A minibinder against a cyanobacterial Nif11 domain-containing protein

The surface our binder covers is largely helical and hydrophobic, with a short loop and a few charged side chains among the nonpolar ones. It belongs to a Nif11 domain-containing protein from Cyanobacteriota, and our sequence may be just one domain of that protein. Every structure and binding effect here comes from prediction rather than measurement.

The target: MSKENALSFLQQAAADPELKSQVQGAEQASDLINLGETQGYAFSPDHVREAIPELKAQRSFFGDLVEAILELFSPNHDNYPATGVQPFSGDAPHR

The starting binder, 75 residues long: NRLLRALLAEGKPEVLDELSAEERERMYDILWKMIILLYVFLIEAELDGDRRMIRRTRRYIRNAKRSIRKIQAMQ

Backbone model:
């Protein structure tokens, strides 16, 4: 059971059509972990969380998609009352 | 990516109609891989107890699955 098993499972799931279909059926965190165990990859939710920085640091396909997801989450945080220096950044042509 | 935001965050699969067949095929592959990663982030959100992130991530997953089904129907 390891972070490396989590990474290996995720890489296989991205490439294997049968695994992708089974991931589509998942509805919660335990479903993904159980699927990995079925494929011979033992890992825990903590190992998945530990794998995220490595996925992000890779200059591979996953690294680009991780950054895309983080950008999607960032704009959704605009609904919070974050009242930074909006007038300066919004009106300046370049600063 | 603006296209991913429209498909996942805004739930607007009709933007797929504007893509060429080659572009839709690439988007199909991207969306499948995005679903895998969205489940990874769902696991993190559940560990952290971040209920807003849990709901947001599940919504993105649902929207991604809808877009995949639309692409499959167009092919």
């Amino acid at each position: 059971m390891s972070k490396e098993n989590a990474l290996s499972f995720l890489q296989q799931a991205a490439a294997d059509p049968e695994l992708k279909s089974q991931v589509q059926g998942a509805e919660q965190a335990s479903d993904l972990i159980n699927l990995g165990e079925t494929q011979g990859y033992a890992f825990s939710p903590d190992h998945v969380r530990e794998a995220i920085p490595e996925l992000k640091a890779q200059r591979s396909f996953f690294g680009d998609l991780v950054e895309a997801i983080l950008e999607l989450f960032s704009p959704n945080h605009d609904n919070y009352p974050a009242t930074g220096v909006q007038p300066f950044s919004g009106d300046a042509p370049h600063r | 990516n603006r296209l991913l935001r429209a498909l996942l965050a805004e739930g607007k699969p009709e933007v797929l109609d504007e893509l060429s067949a080659e572009e839709r095929e690439r988007m199909y592959d991207i969306l499948w891989k995005m679903i895998i990663l969205l489940y990874v982030f769902l696991i993190e959100a559940e560990l952290d107890g971040d209920r807003r992130m849990i709901r947001r991530t599940r919504r993105y997953i649902r929207n991604a699955k809808r877009s995949i089904r639309k692409i499959q129907a167009m092919q």

The binder's third helix lies across the target, from around K20 and A26 to R49 and I69. Its first helix reaches the target's L72, and its fourth gathers around the target's F73. In each round, a script mutates the best binder so far, our working design, and the result is compared with it.

Round 1. We begin with Y39F. The binder's tyrosine rests against the target's A26 and hydrogen-bonds to its backbone. The change is predicted to be tolerated, and we keep the starting design. Phenylalanine lies along the target's A26, E27, Q28 and L32, while the binder's D29 loses its salt bridge to the target's K20. The ring's broader contact may compensate for the missing bonds.

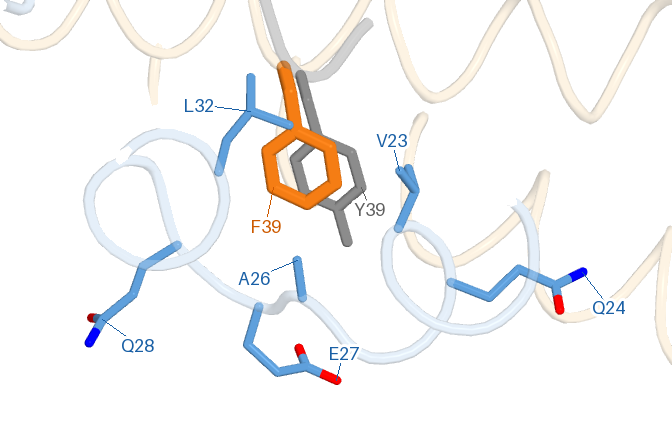
Y39F beside the target's A26, E27, Q28 and L32, with the old side chain gray, the new one orange and target residues blue. In every panel, a dashed line is a polar contact in that particular model; the text goes by what most predictions agree on, which may be fewer bonds.

Round 2. M53N replaces a methionine that leans on the target's F73. Predicted affinity is about the same, so the working design stands. The shorter, polar asparagine only grazes F73, which suggests that the methionine's contact contributes little.

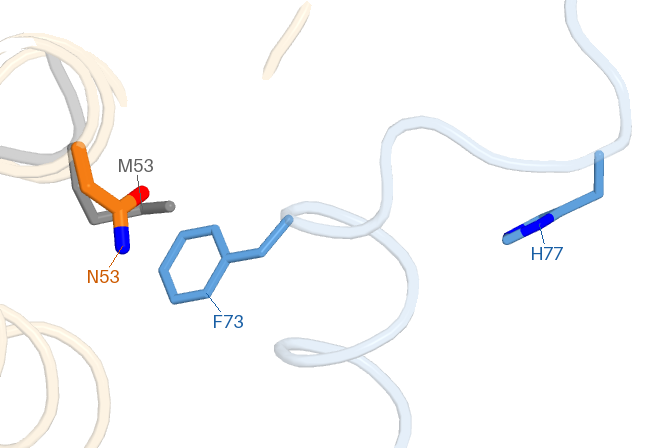
M53N near the target's F73 and H77.

Round 3. Next is F41M/R56I. The binder's F41 sits among the target's I52, V66, I69, L70 and F73, and its R56 also meets F73. The pair comes out level in the prediction and is not kept. Methionine retains I69 and F73 and reaches the target's P87 and F88, while isoleucine stays against F73. Both sites seem able to accept other hydrophobic shapes.

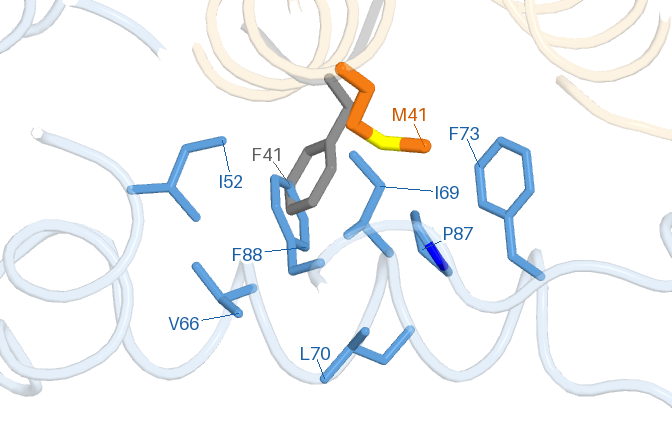
F41M among the target's I52, V66, I69, L70, F73, P87 and F88.

Round 4. L47R/R56L changes a leucine touching the target's P45 and R49, along with the arginine beside the target's F73. This is a poorer predicted binder, and we drop it. The complex is too uncertain for us to read its contacts. Repulsion between the new arginine and the target's R49 is plausible, especially since position 56 has accepted isoleucine, but neither mutation is tested alone.

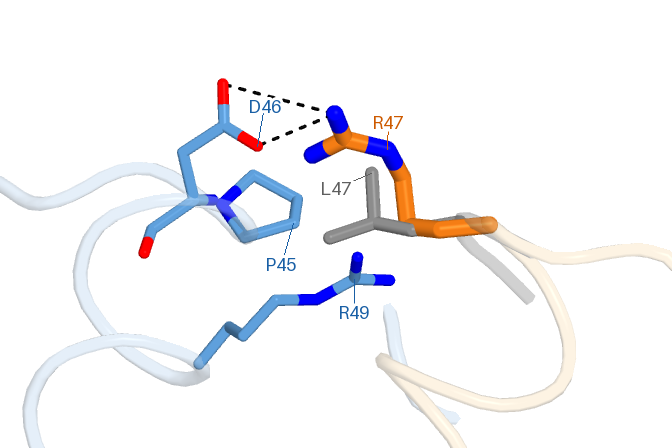
L47R with the target's P45, D46 and R49.

Round 5. In A9T/K33D, the binder's alanine has no consistent partner, while its lysine lies against the target's A14, F61 and L65. Predicted affinity hardly moves, and we pass over the pair. Threonine brushes the target's L72. Aspartate touches the target's F61, F62 and L65 and forms a salt bridge with its K20, as the binder's D29 loses its own. Trading one bridge for another may explain why the charge reversal is tolerated.

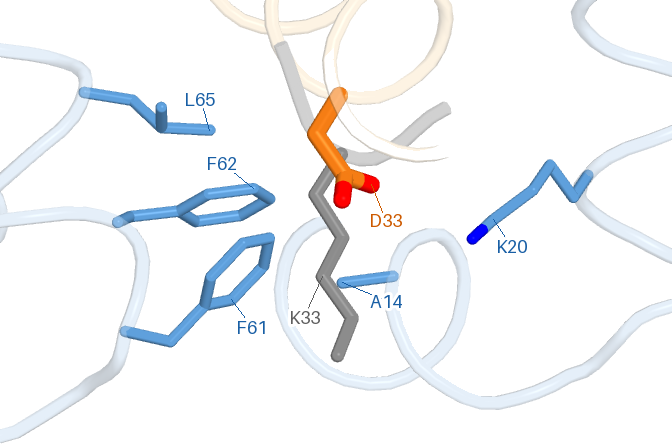
K33D with the target's A14, K20, F61, F62 and L65.

Round 6. Now take L37M/R56Y. The leucine nestles among the target's F62, L65, V66 and I69, and the arginine meets its F73. The prediction shows no real change, so neither mutation stays. Methionine exchanges V66 and I69 for the target's L55. Tyrosine keeps F73 and hydrogen-bonds to the backbone of the target's N79. With some neighboring contacts also lost, gains and losses may cancel.

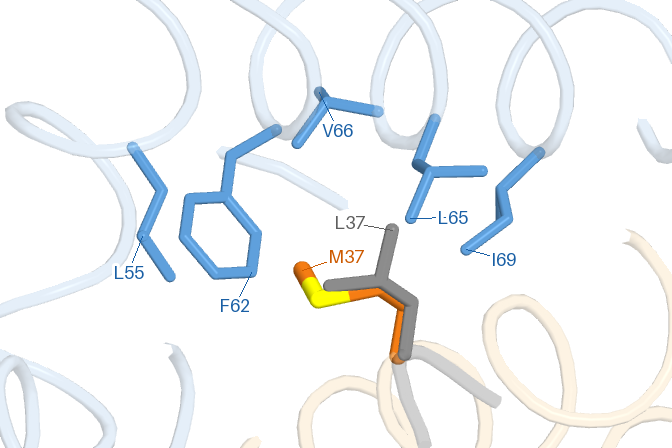
L37M among the target's L55, F62, L65, V66 and I69.

Round 7. R58K/K70Y alters two residues in the binder's fourth helix, neither in regular contact with the target. It is predicted to be neutral, and the working design is unchanged. The replacements find no lasting partners either, which probably explains the indifference.

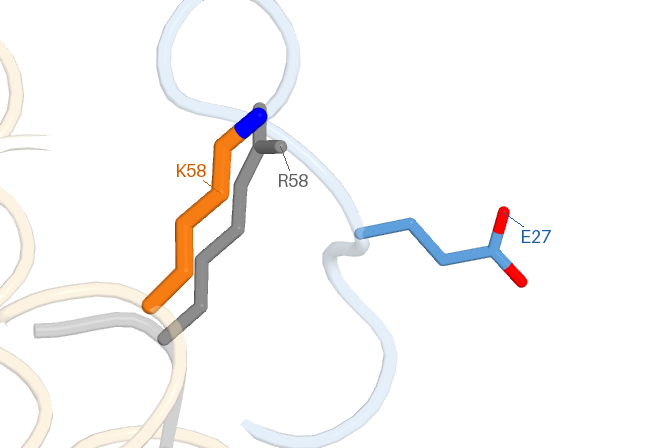
R58K with the target's E27.

Round 8. With L38M/F41Y, we change a leucine against the target's I69 and F73 and the phenylalanine in the cluster around them. These mutations are predicted to be tolerated, but are not adopted. Methionine keeps only I69, and tyrosine only the target's I52 and I69. Meanwhile the binder's I36 and V40 gain the target's F62 and L55, respectively, perhaps making up the difference.

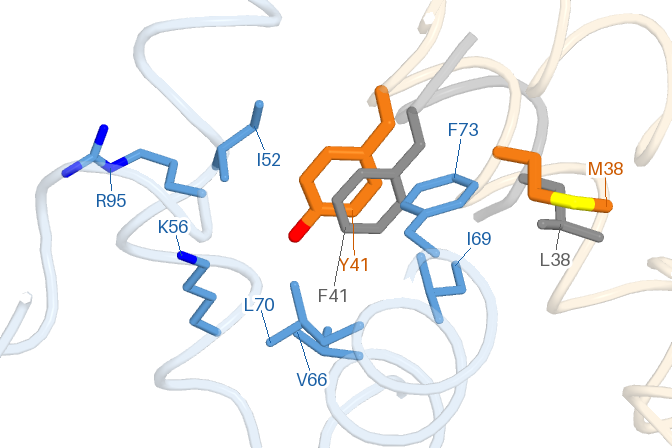
F41Y and L38M near the target's I52, V66, I69, L70 and F73.

Round 9. Y60N removes a ring that touches the target's L72 and F73 and hydrogen-bonds to the L72 backbone. The variant comes out even in the prediction, so the tyrosine stays. Asparagine loses the bond and scarcely reaches F73. As with position 53, this part of the fourth helix appears forgiving.

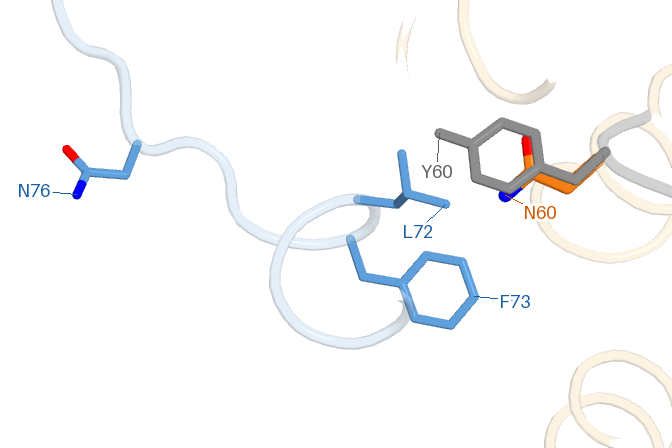
Y60N beside the target's L72, F73 and N76.

Round 10. In M27Q/I35L, the methionine has no settled target contact, and the isoleucine just skims the target's V23. Predicted affinity increases, and this becomes the working design. Leucine now sits properly against V23, glutamine finds no steady partner, and the binder's D29 loses its bridge to the target's K20. Leucine may fit better, and it generally favors helices more than isoleucine does, but we cannot divide the credit between the mutations.

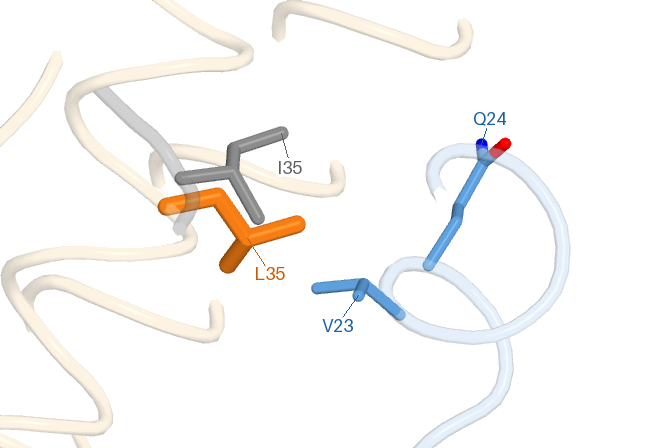
I35L beside the target's V23 and Q24.

Round 11. I43M changes a residue surrounded by the target's A29, I33, P45 and V48. Predicted binding is essentially unchanged, and we retain isoleucine. Methionine touches the same residues, so this patch seems content with either nonpolar chain.

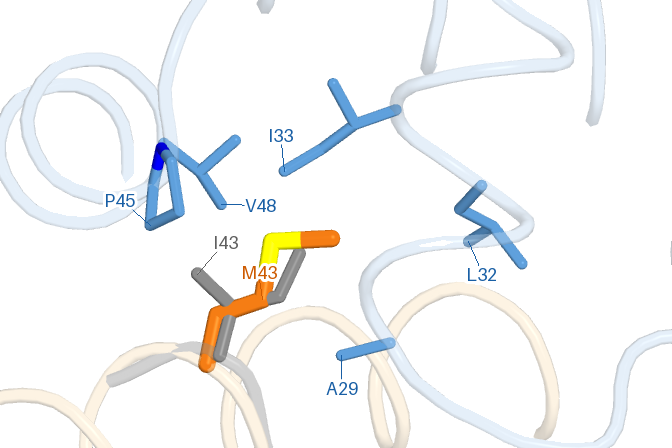
I43M among the target's A29, I33, P45 and V48.

Round 12. Consider I36Y/V40A. The isoleucine contacts the target's A13 and A14, and the valine its L10, V48 and I52. Together the mutations are predicted to weaken binding, and we set them aside. Tyrosine keeps both alanines, adds the target's V23 and hydrogen-bonds to the A13 backbone, but the new alanine reaches only I52. Lost hydrophobic packing is a likely cost, though this round cannot separate it from any effect of the bulky tyrosine.

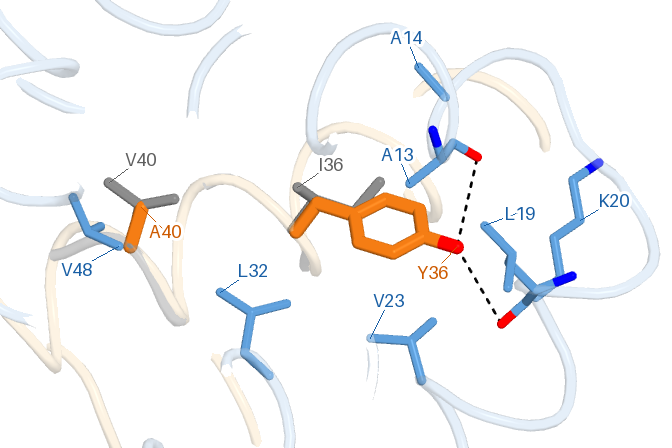
I36Y and V40A with the target's A13, A14, V23 and V48.

Round 13. Y39F returns, now in a binder carrying M27Q/I35L. Here the tyrosine hydrogen-bonds to the target's A26 backbone and touches its A26, Q28, A29 and L32. The mutant is a better predicted binder, and we carry it forward. Phenylalanine contacts the target's V23, A26, E27, Q28 and L32, and the binder's I36 gains the target's L10. Shedding the hydroxyl may let the ring settle toward V23, which the binder's L35 also touches. The contrast with round 1 suggests that context matters.

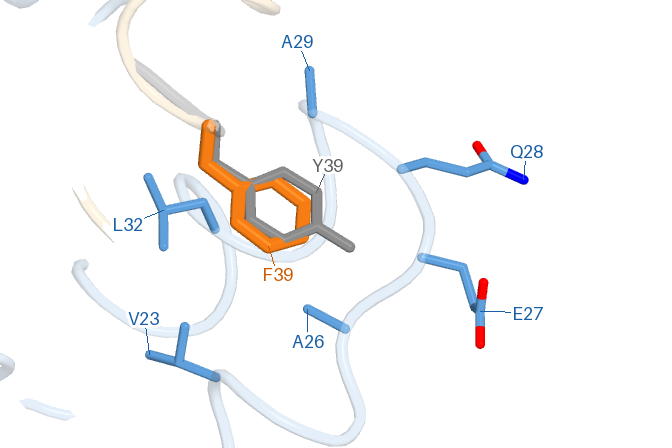
Y39F with the target's V23, A26, E27, Q28, A29 and L32.

Round 14. F39R replaces that ring, which spans the target's loop from V23 to L32. Predicted affinity decreases sharply, so phenylalanine remains. Arginine hydrogen-bonds to the backbone of the target's A26 and E27 but gives up V23, Q28 and L32. The binder's L35, I36 and L42 lose hydrophobic contacts too. Apparently, backbone hydrogen bonds cannot replace an aromatic ring here.

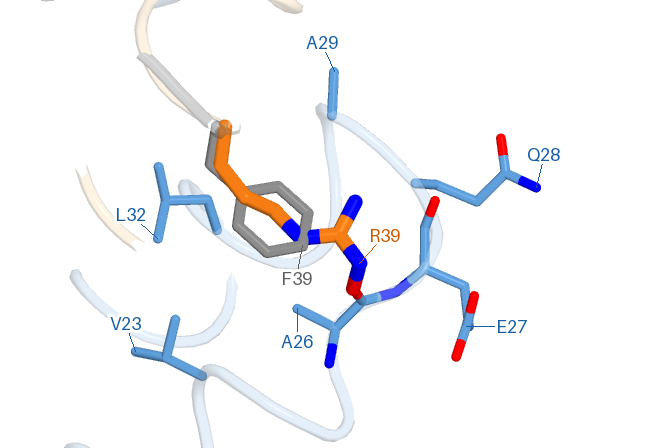
F39R with the target's V23, A26, E27, Q28 and L32.

Round 15. R5F/K33L exchanges an arginine on the target's L72 and a lysine against its F61, F62 and L65. The pair comes out behind in the prediction and is discarded. Yet phenylalanine spreads over the target's L65, A68, I69 and L72, and leucine adds the target's A14. The binder's M34, however, loses L65 and I69, and its I36 loses the target's L10. The new ring may displace M34, although we cannot pin the result on either mutation.

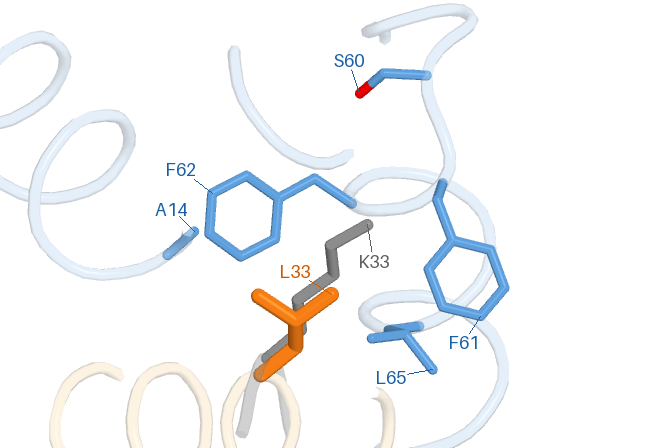
K33L with the target's A14, F61, F62 and L65.

Round 16. N1S changes the binder's first residue, which makes only glancing contact with the target's E71. It is predicted to be advantageous and joins the working design. Serine has no regular target partner, and the binder's I36 loses touch with the target's F62. The contacts do not explain this gain.

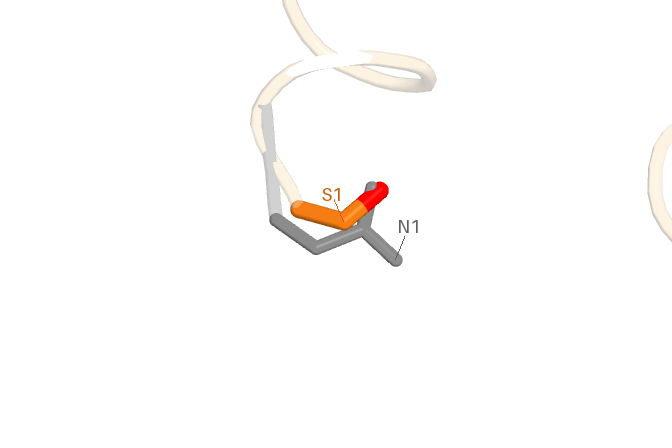
N1S, with no target residue close enough to be drawn.

Round 17. In L38Y/F39I, the leucine rests on the target's I69, and the phenylalanine on its V23, A26, Q28 and L32. The combination is predicted to be severely damaging, and we leave it behind. Tyrosine keeps I69 and adds the target's F73, but isoleucine holds only L32. A short, branched chain probably cannot cover the loop as a ring does, though the larger residue at 38 may share the blame.

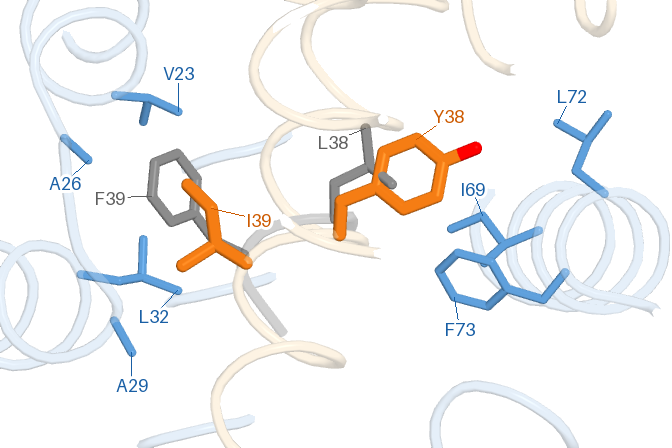
F39I and L38Y with the target's V23, A26, L32, I69 and F73.

Round 18. V40A/Y60F alters the valine among the target's L10, V48 and I52, and the tyrosine that touches the target's F73 and hydrogen-bonds to its L72 backbone. We get a poorer predicted binder and keep the working design. Alanine again retains only I52. Phenylalanine touches L72 and F73, while the binder's R56 takes over the backbone bond. Since position 60 earlier accepted asparagine, suspicion falls on the alanine.

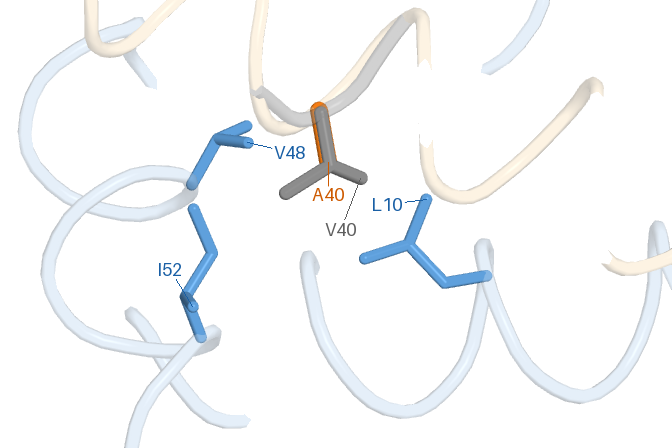
V40A facing the target's L10, V48 and I52.

Round 19. V40A alone trims the same valine, still in contact with the target's L10, V48 and I52. Predicted affinity decreases, and valine stays. L10 and V48 are lost once more, even as the binder's R56 gains a hydrogen bond to the target's L72 backbone. This mutation is therefore enough for a predicted loss, probably because alanine leaves a hydrophobic hollow underfilled.

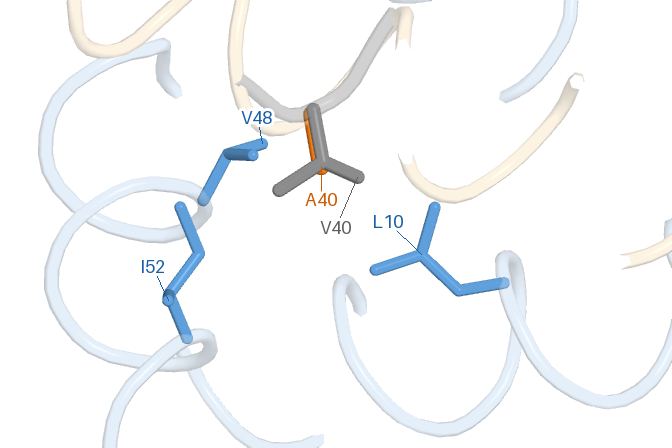
V40A on its own, with the target's L10, V48 and I52.

The best design overall is the one from round 16, carrying N1S/M27Q/I35L/Y39F. It is a far better predicted binder than the start, and its interface is modelled with confidence.

Its sequence: SRLLRALLAEGKPEVLDELSAEERERQYDILWKMLILLFVFLIEAELDGDRRMIRRTRRYIRNAKRSIRKIQAMQ

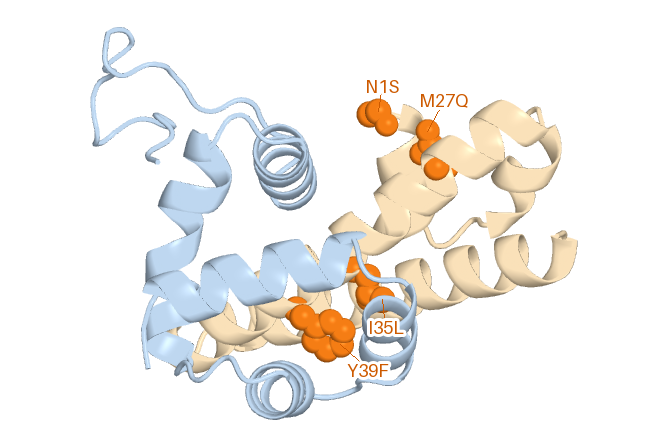
The final complex, with the target pale blue, the binder pale orange and the side chains that differ from the start as orange spheres.

So what does this target want? The predictions favor a hydrophobic face along the binder's third helix. The clearest preferences are an aromatic ring at 39, ideally phenylalanine, against the target's V23, A26 and L32, and valine rather than alanine at 40, against its L10, V48 and I52. Nonpolar chains at binder positions 34 to 38, 41 and 43 extend that face, with methionine tolerated at 37, 38, 41 and 43. Leucine at 35 is favored together with glutamine at 27, and serine at 1 for no clear reason.

At the rim, the binder keeps L47 and D48 against the target's R49, with D48 forming a salt bridge. Binder positions 53, 56 and 60, around the target's F73, appear more permissive.

The predictions argue against arginine at 39 and alanine at 40. Seen only in paired mutations, isoleucine at 39, arginine at 47 and the R5F/K33L combination also deserve caution. Above all, they favor preserving the central hydrophobic packing over adding hydrogen bonds at its expense.